Nanobody variants against YjcQ

The target is the YjcQ protein from Butyricicoccus, possibly a single domain of it.

Target sequence: MKLNTDLFRNVLLFLEAQSYYVSNCDGEIESMPVWFGKISEHFPNNDQAEVFYALKNLEQAGYINLTSCAADNAVSRCYVNCITFRGHEFIASVRNDDRWSGIKKALPAIRDYSIQAINAVAQGMTSAAITAYLQRNP

Starting nanobody, numbered sequentially along the chain: EVQLVESGGGLVQPGGSLRLSCVGSGRGVKYEYQGWYRQAPGQEPEFLARITDYGITSYADSVKGRFTISRDLAKSTVYLQMDYLKPEDTAVYYCNAKIKADGKKAWGQGTQVTVSS

Backbone model:
Amino acid sequence: MKLNTDLFRNVLLFLEAQSYYVSNCDGEIESMPVWFGKISEHFPNNDQAEVFYALKNLEQAGYINLTSCAADNAVSRCYVNCITFRGHEFIASVRNDDRWSGIKKALPAIRDYSIQAINAVAQGMTSAAITAYLQRNP
Amino acid sequence: EVQLVESGGGLVQPGGSLRLSCVGSGRGVKYEYQGWYRQAPGQEPEFLARITDYGITSYADSVKGRFTISRDLAKSTVYLQMDYLKPEDTAVYYCNAKIKADGKKAWGQGTQVTVSS
């Protein structure tokens, strides 16, 4: 199954919008999970298998902390605990739709749709954009 | 891996009562604490009640006197008795627990409670 790059990005953005921390009356802090069912409901035009694949790739990238079970019961036991520091760095790089469109155009040119390629292009575009801005506005 | 499953939610009239259950799947699992939370549509989640391994209970001010947390250790079950329910109590109710053996936390998927006139 090919990684759907738009889904990969958009699931992570959705998780950021759903991240909550709750204090109990004794000052302990709980991280509210985001269950696979809630994520899948937000993306009704994508198959559940495709959403699950995106979550596994986000976990493999080190962008989320994911609790999942064996594939035969993954839907009932899969949830996201939090976004990692690396996940937040990636969000900052890809949140803007124009930059995301540019990243997507670069992936076919290098014939590499891996998570490492997405991250490398995002980092390169961020650096190049800053350099271009500074050169235009000395 | 400990799984938690909530049940007992449903539709109830204002002033009514419901008892929620949270069943743990692990054999002989001991918990440091267990608790209940809720989240209404478009709102941040809210702490409701907690019970510790020593049986000490704590409640949010919003539900104190109306809600009671209890447990049956033999059945690995935690209960939330909800009395004098109000439309404002409409939410998805979640249980959680902290496992004593490894300090990891488990959450249920939630059960819907709807209080409507």

All structures and rankings here are computer predictions of binding, and none is a measurement.

Variant 1. Tyr33Ser in CDR1, with Lys105Tyr in CDR3, ranks lower than the starting design, which remains the incumbent. Originally, binder Tyr33 lies against target Glu28 and Glu30 and hydrogen-bonds to the latter. Binder Lys105 forms a salt bridge with that same Glu30 and a hydrogen bond to the backbone of target Ile29. The variant has no reliable pose. Disturbing both partners of Glu30 may be the cause, but the edits cannot be separated.

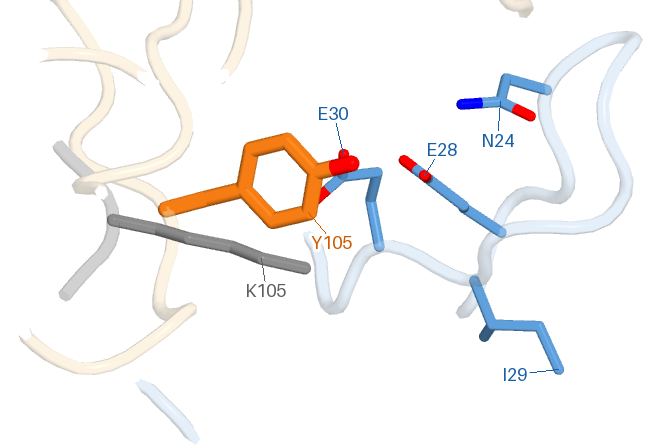
Lys105Tyr overlaid on the earlier pose near target Asn24, Glu28, Ile29 and Glu30, with the old side chain gray, the new one orange and target residues blue. These views use one predicted model apiece and draw its polar contacts as dashes; the text goes by what most predictions agree on, which may be fewer bonds.

Variant 2. Lys105Phe alone also ranks lower, and the model cannot place the binder with confidence. Phenylalanine's side chain can supply neither the salt bridge to target Glu30 nor the hydrogen bond to target Ile29. A bulky, nonpolar ring is probably a poor neighbor for the carboxylate.

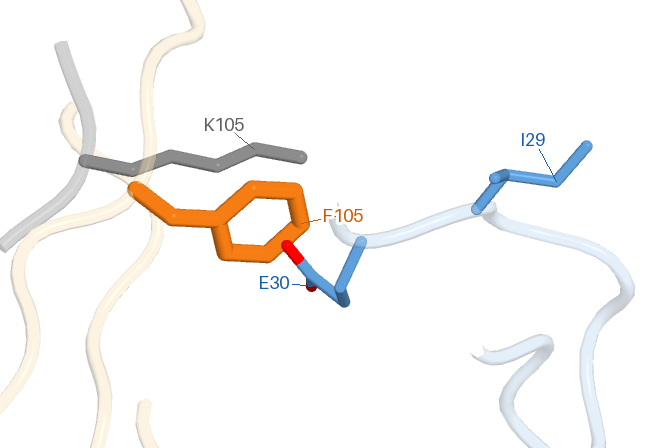
Lys105Phe overlaid on the earlier pose, beside target Ile29 and Glu30.

Variant 3. Arg50Thr in CDR2, paired with Lys105Thr, ranks about level with the incumbent, which stays. Binder position 50 gives up its salt bridge to target Asp26 and rests against target Cys25, while Thr105 holds target Glu30 through a hydrogen bond. Binder Tyr33 gains a hydrogen bond to target Asn24, and binder Tyr37 loses its contact with Glu30. Small polar residues and rearranged contacts apparently make up for the lost charges in this combination.

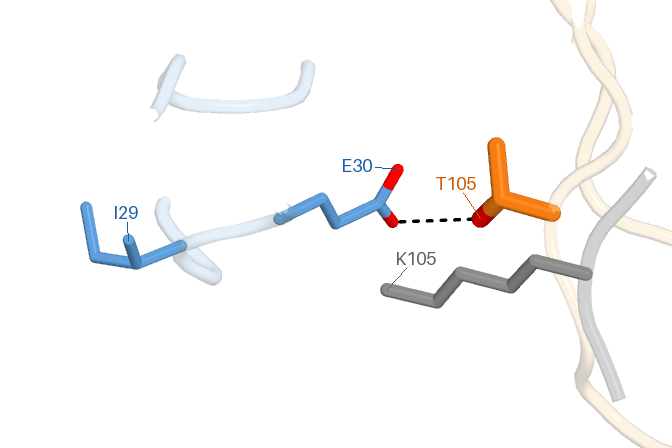
Lys105Thr beside target Ile29 and Glu30.

Variant 4. Tyr33Trp with Asn96Leu in CDR3 ranks lower. Both original binder residues hydrogen-bond to target Glu30. Leucine's side chain cannot do so, and tryptophan replaces a hydroxyl-bearing ring with a larger one. Crowding or weaker polar support for Glu30 could be responsible, though the pose is too uncertain to tell.

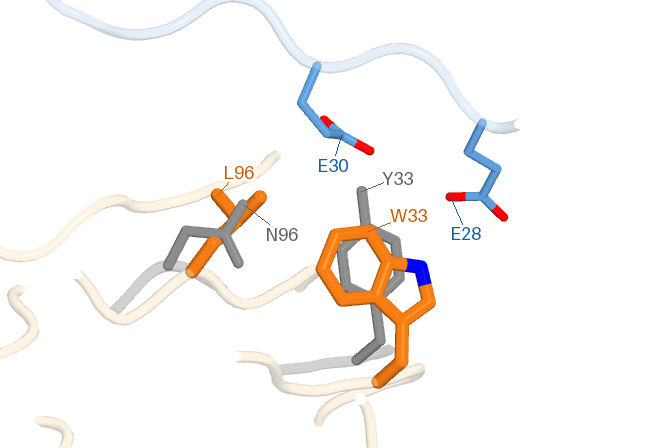
Tyr33Trp and Asn96Leu, with target Glu28 and Glu30.

Variant 5. With Tyr59Arg in CDR2 and Ala106Arg in CDR3, the design ranks higher and becomes the incumbent. Binder position 59 only grazes target Cys25, before and after. Ala106 brushes target Tyr79, and Arg106 extends this light contact to target Thr67.

The binder's framework also engages more closely: Gln3 meets target Cys69, Tyr94 meets target Pro33, and the Trp107 backbone hydrogen-bonds to target Tyr79. Hydrogen bonds from binder Tyr37 to target Glu30 and from binder Lys105 to target Ile29 disappear. Added positive charge may suit this acidic site, but neither arginine forms a salt bridge, and neither can be credited alone.

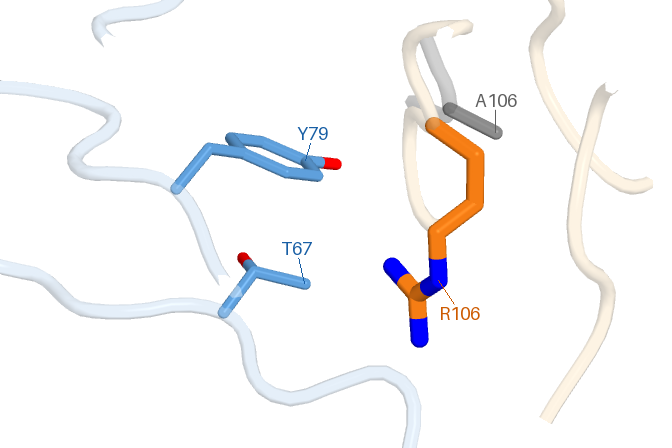
Ala106Arg beside target Thr67 and Tyr79.

Variant 6. Tyr33Glu plus Lys105Arg ranks far lower. In the incumbent, binder Tyr33 hydrogen-bonds to target Glu30 and Lys105 pairs with its charge; the variant yields no dependable pose. Arginine preserves the charge at 105, whereas Glu33 brings a negative charge toward target Glu28 and Glu30. Repulsion is a plausible explanation, although the bulkier arginine may contribute.

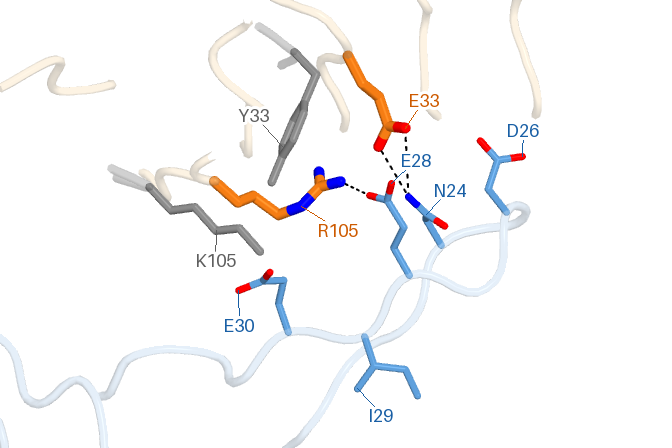
Lys105Arg and Tyr33Glu, with target Asn24, Asp26, Glu28, Ile29 and Glu30.

Variant 7. Tyr33Arg ranks higher and takes over as the incumbent. Where binder Tyr33 offered a hydrogen bond to target Glu30, arginine forms salt bridges with both Glu28 and Glu30. These residues sit two apart on a strand, so a long, positively charged side chain can span them, which likely explains the gain. Binder Arg50 gives up a salt bridge it had formed with target Glu28 and settles against target Cys25, and binder Tyr37 reaches target Asn24.

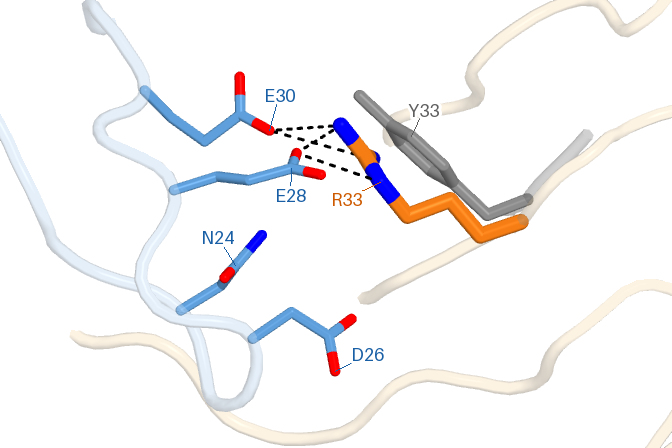
Tyr33Arg among target Asn24, Asp26, Glu28 and Glu30.

Variant 8. Ala101Glu and Lys104Arg, both in CDR3, together rank higher, and both enter the incumbent. Neither position touches the target consistently, before or after. Binder Tyr37 loses its contact with target Asn24, and binder Glu32 now sits near the similarly charged target Glu28. These contacts do not explain the improvement; an indirect effect on the loop's shape is possible.

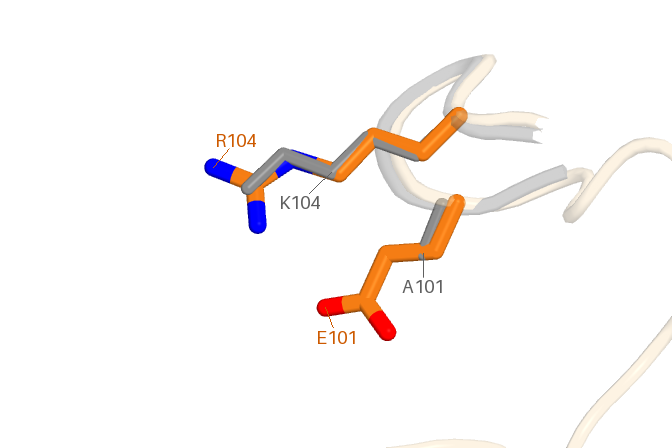
Ala101Glu and Lys104Arg, with no target residue near enough to draw.

Variant 9. Arg50Gly ranks far lower. Binder Arg50 lies against target Cys25 and forms a salt bridge with target Asp26, whereas glycine only skims Cys25. Binder Arg33 picks up Asp26, but binder Tyr37 and Phe47 lose contact with target Glu30 and Asn24, respectively. Since threonine was tolerated in variant 3, albeit in another background, the cost may reflect lost support for this target loop as well as lost charge.

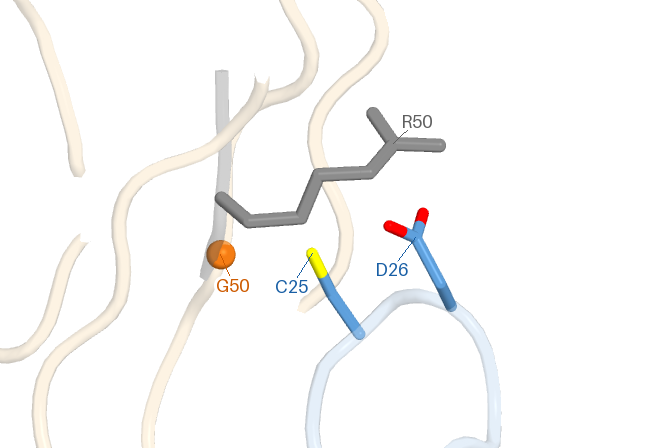
Arg50Gly beside target Cys25 and Asp26.

Variant 10. Lys105Tyr, now on its own, ranks far below the incumbent. Tyrosine still lies against target Glu30 and adds hydrogen bonds to target Asn24 and Glu28, but the lysine's salt bridge is gone. Binder Arg33 also trades its bridge to Glu30 for one to target Asp26, and binder Tyr37 loses contact with Glu30. The ring seems to disrupt the network around Glu30, at a cost the new hydrogen bonds do not repay.

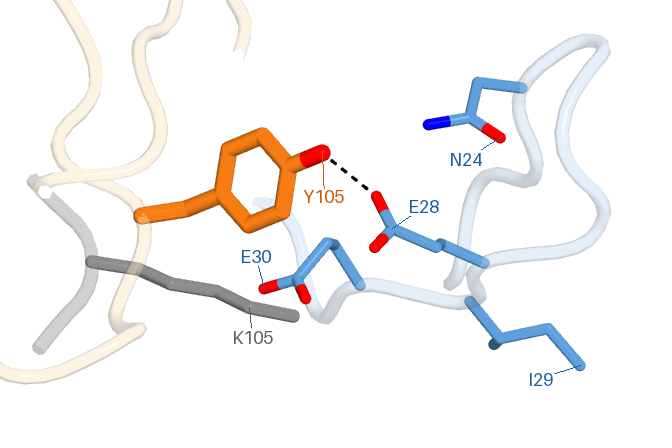
Lys105Tyr with target Asn24, Glu28, Ile29 and Glu30.

Variant 11. Tyr54Ser in CDR2 leaves the ranking essentially unchanged and is not kept. Neither side chain makes a lasting contact with the target, which probably explains why so large a change in size matters so little.

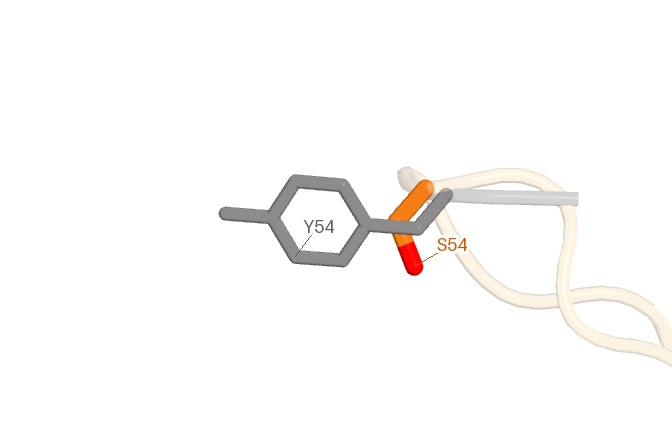
Tyr54Ser, with no target residue within drawing range.

Variant 12. Ile99Leu in CDR3 ranks about the same, so the incumbent stands. The two similar hydrophobic side chains both lack persistent contact with the target. Binder Tyr37 regains its hydrogen bond to target Glu30, without an evident benefit.

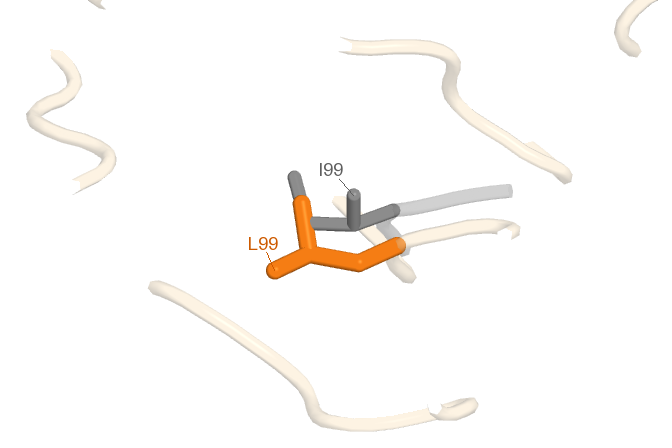
Ile99Leu, with no target residue close enough to show.

Variant 13. Combining Arg33His with Ser58Phe in CDR2 gives a design that ranks much lower. Binder Arg33 bridges target Glu28 and Glu30, but the shorter, mostly neutral histidine keeps no regular contact. Phe58 rests against target Cys25, as serine did. Binder Arg50 picks up Glu28, while binder Trp107 and Gln109 lose hydrogen bonds to the backbones of target Ser31 and Ser76. Losing the arginine is the likelier cause, though Phe58 is not tested alone.

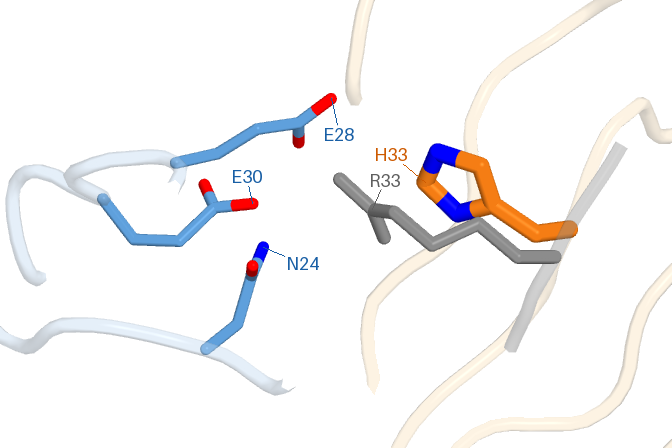
Arg33His near target Asn24, Glu28 and Glu30.

Variant 14. Arg33Ile by itself ranks far lower. The salt bridges to target Glu28 and Glu30 give way to a glancing contact with Glu28, and binder Arg50 and Ser58 slip off target Cys25. Binder Tyr37 hydrogen-bonds to Glu30 again, evidently without compensating. This single edit supports the inference that position 33 benefits from reach and positive charge.

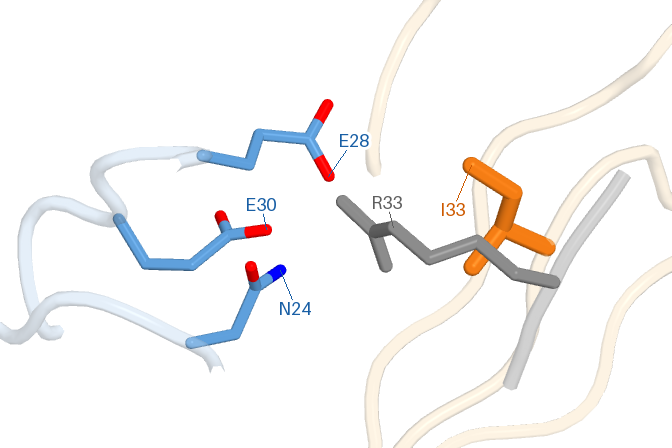
Arg33Ile near target Asn24, Glu28 and Glu30.

Variant 15. The CDR3 pair Lys98Ser and Arg106Asn ranks far lower. In the incumbent, binder Lys98 forms a salt bridge with target Glu28, and Arg106 lies against target Thr67. Ser98 has no stable contact, and Asn106 only brushes target Tyr79. Binder Arg33 also loses its bridge to target Glu30. Removing two positive charges probably weakens the match to the acidic strand, but each edit's share is unknown.

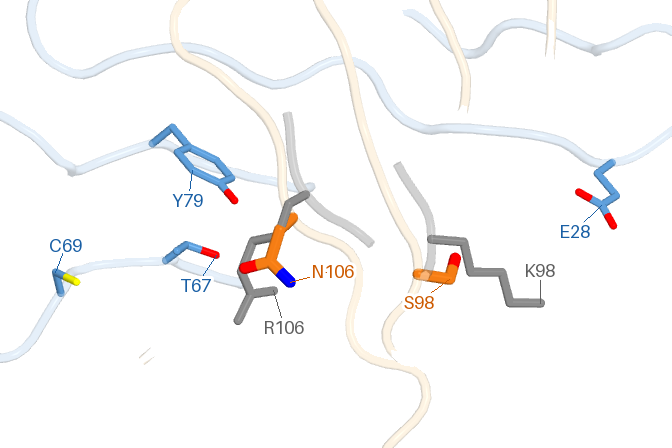
Arg106Asn and Lys98Ser, with target Glu28, Thr67, Cys69 and Tyr79.

Variant 16. Arg50Leu with Ser58Thr ranks far lower. Both original binder residues touch target Cys25, and Arg50 also pairs with target Asp26. Leucine offers that aspartate no polar partner, and threonine adds a branch beside the loop. Either could be at fault, and no trustworthy pose emerges to decide between them.

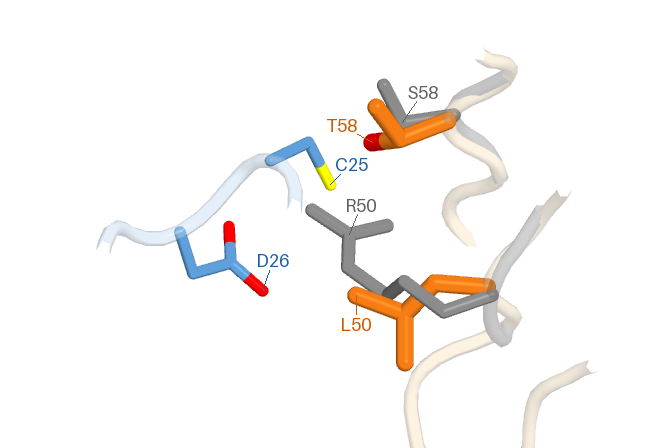
Arg50Leu and Ser58Thr overlaid on the earlier pose, beside target Cys25 and Asp26.

The best design overall is variant 8, carrying Tyr33Arg, Tyr59Arg, Ala101Glu, Lys104Arg and Ala106Arg. It ranks far higher than the start, and its predicted interface is of moderate confidence.

Final sequence: EVQLVESGGGLVQPGGSLRLSCVGSGRGVKYERQGWYRQAPGQEPEFLARITDYGITSRADSVKGRFTISRDLAKSTVYLQMDYLKPEDTAVYYCNAKIKEDGRKRWGQGTQVTVSS

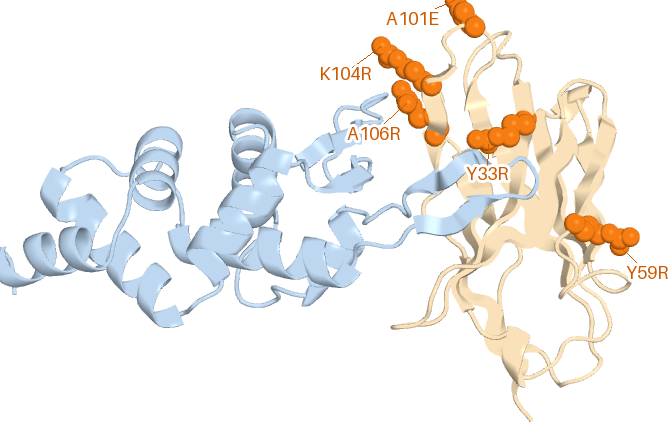
The whole final complex, with the target pale blue, the binder pale orange and side chains that differ from the start as orange spheres.

Against YjcQ, the predictions favor positive charge directed at target Asp26, Glu28 and Glu30. The clearest preference is arginine at binder position 33, spanning both glutamates. Binder Lys105 pairs with Glu30, Lys98 with Glu28 and Arg50 with Asp26. Threonines at 50 and 105 are tolerated together in the starting design, so those two charges are not always essential. Arg59, Glu101, Arg104 and Arg106 are worth retaining, though their support comes only from paired edits.

The binder's framework carries much of the remaining modelled interface, through aromatic and hydrophobic contacts edged by hydrogen bonds. Its Tyr37, Pro45, Phe47, Tyr94 and Trp107 cover target Val22, Asn24, Cys25, Met32 and Pro33, while its Gln3, Gly108 and Gln109 hydrogen-bond to target Arg77, Trp35 and Ser76, respectively. None of these binder residues is edited, so their importance is inferred from contacts alone. Binder positions 54 and 99 appear indifferent to the edits tried.

The predictions disfavor aromatic rings at binder position 105, glycine at 50 and isoleucine at 33. Paired edits also argue, less firmly, against serine, tryptophan, histidine or glutamate at 33, leucine at 50, and removing the charges at 98 and 106. Above all, they favor keeping a network of positive and polar side chains around target Glu28 and Glu30.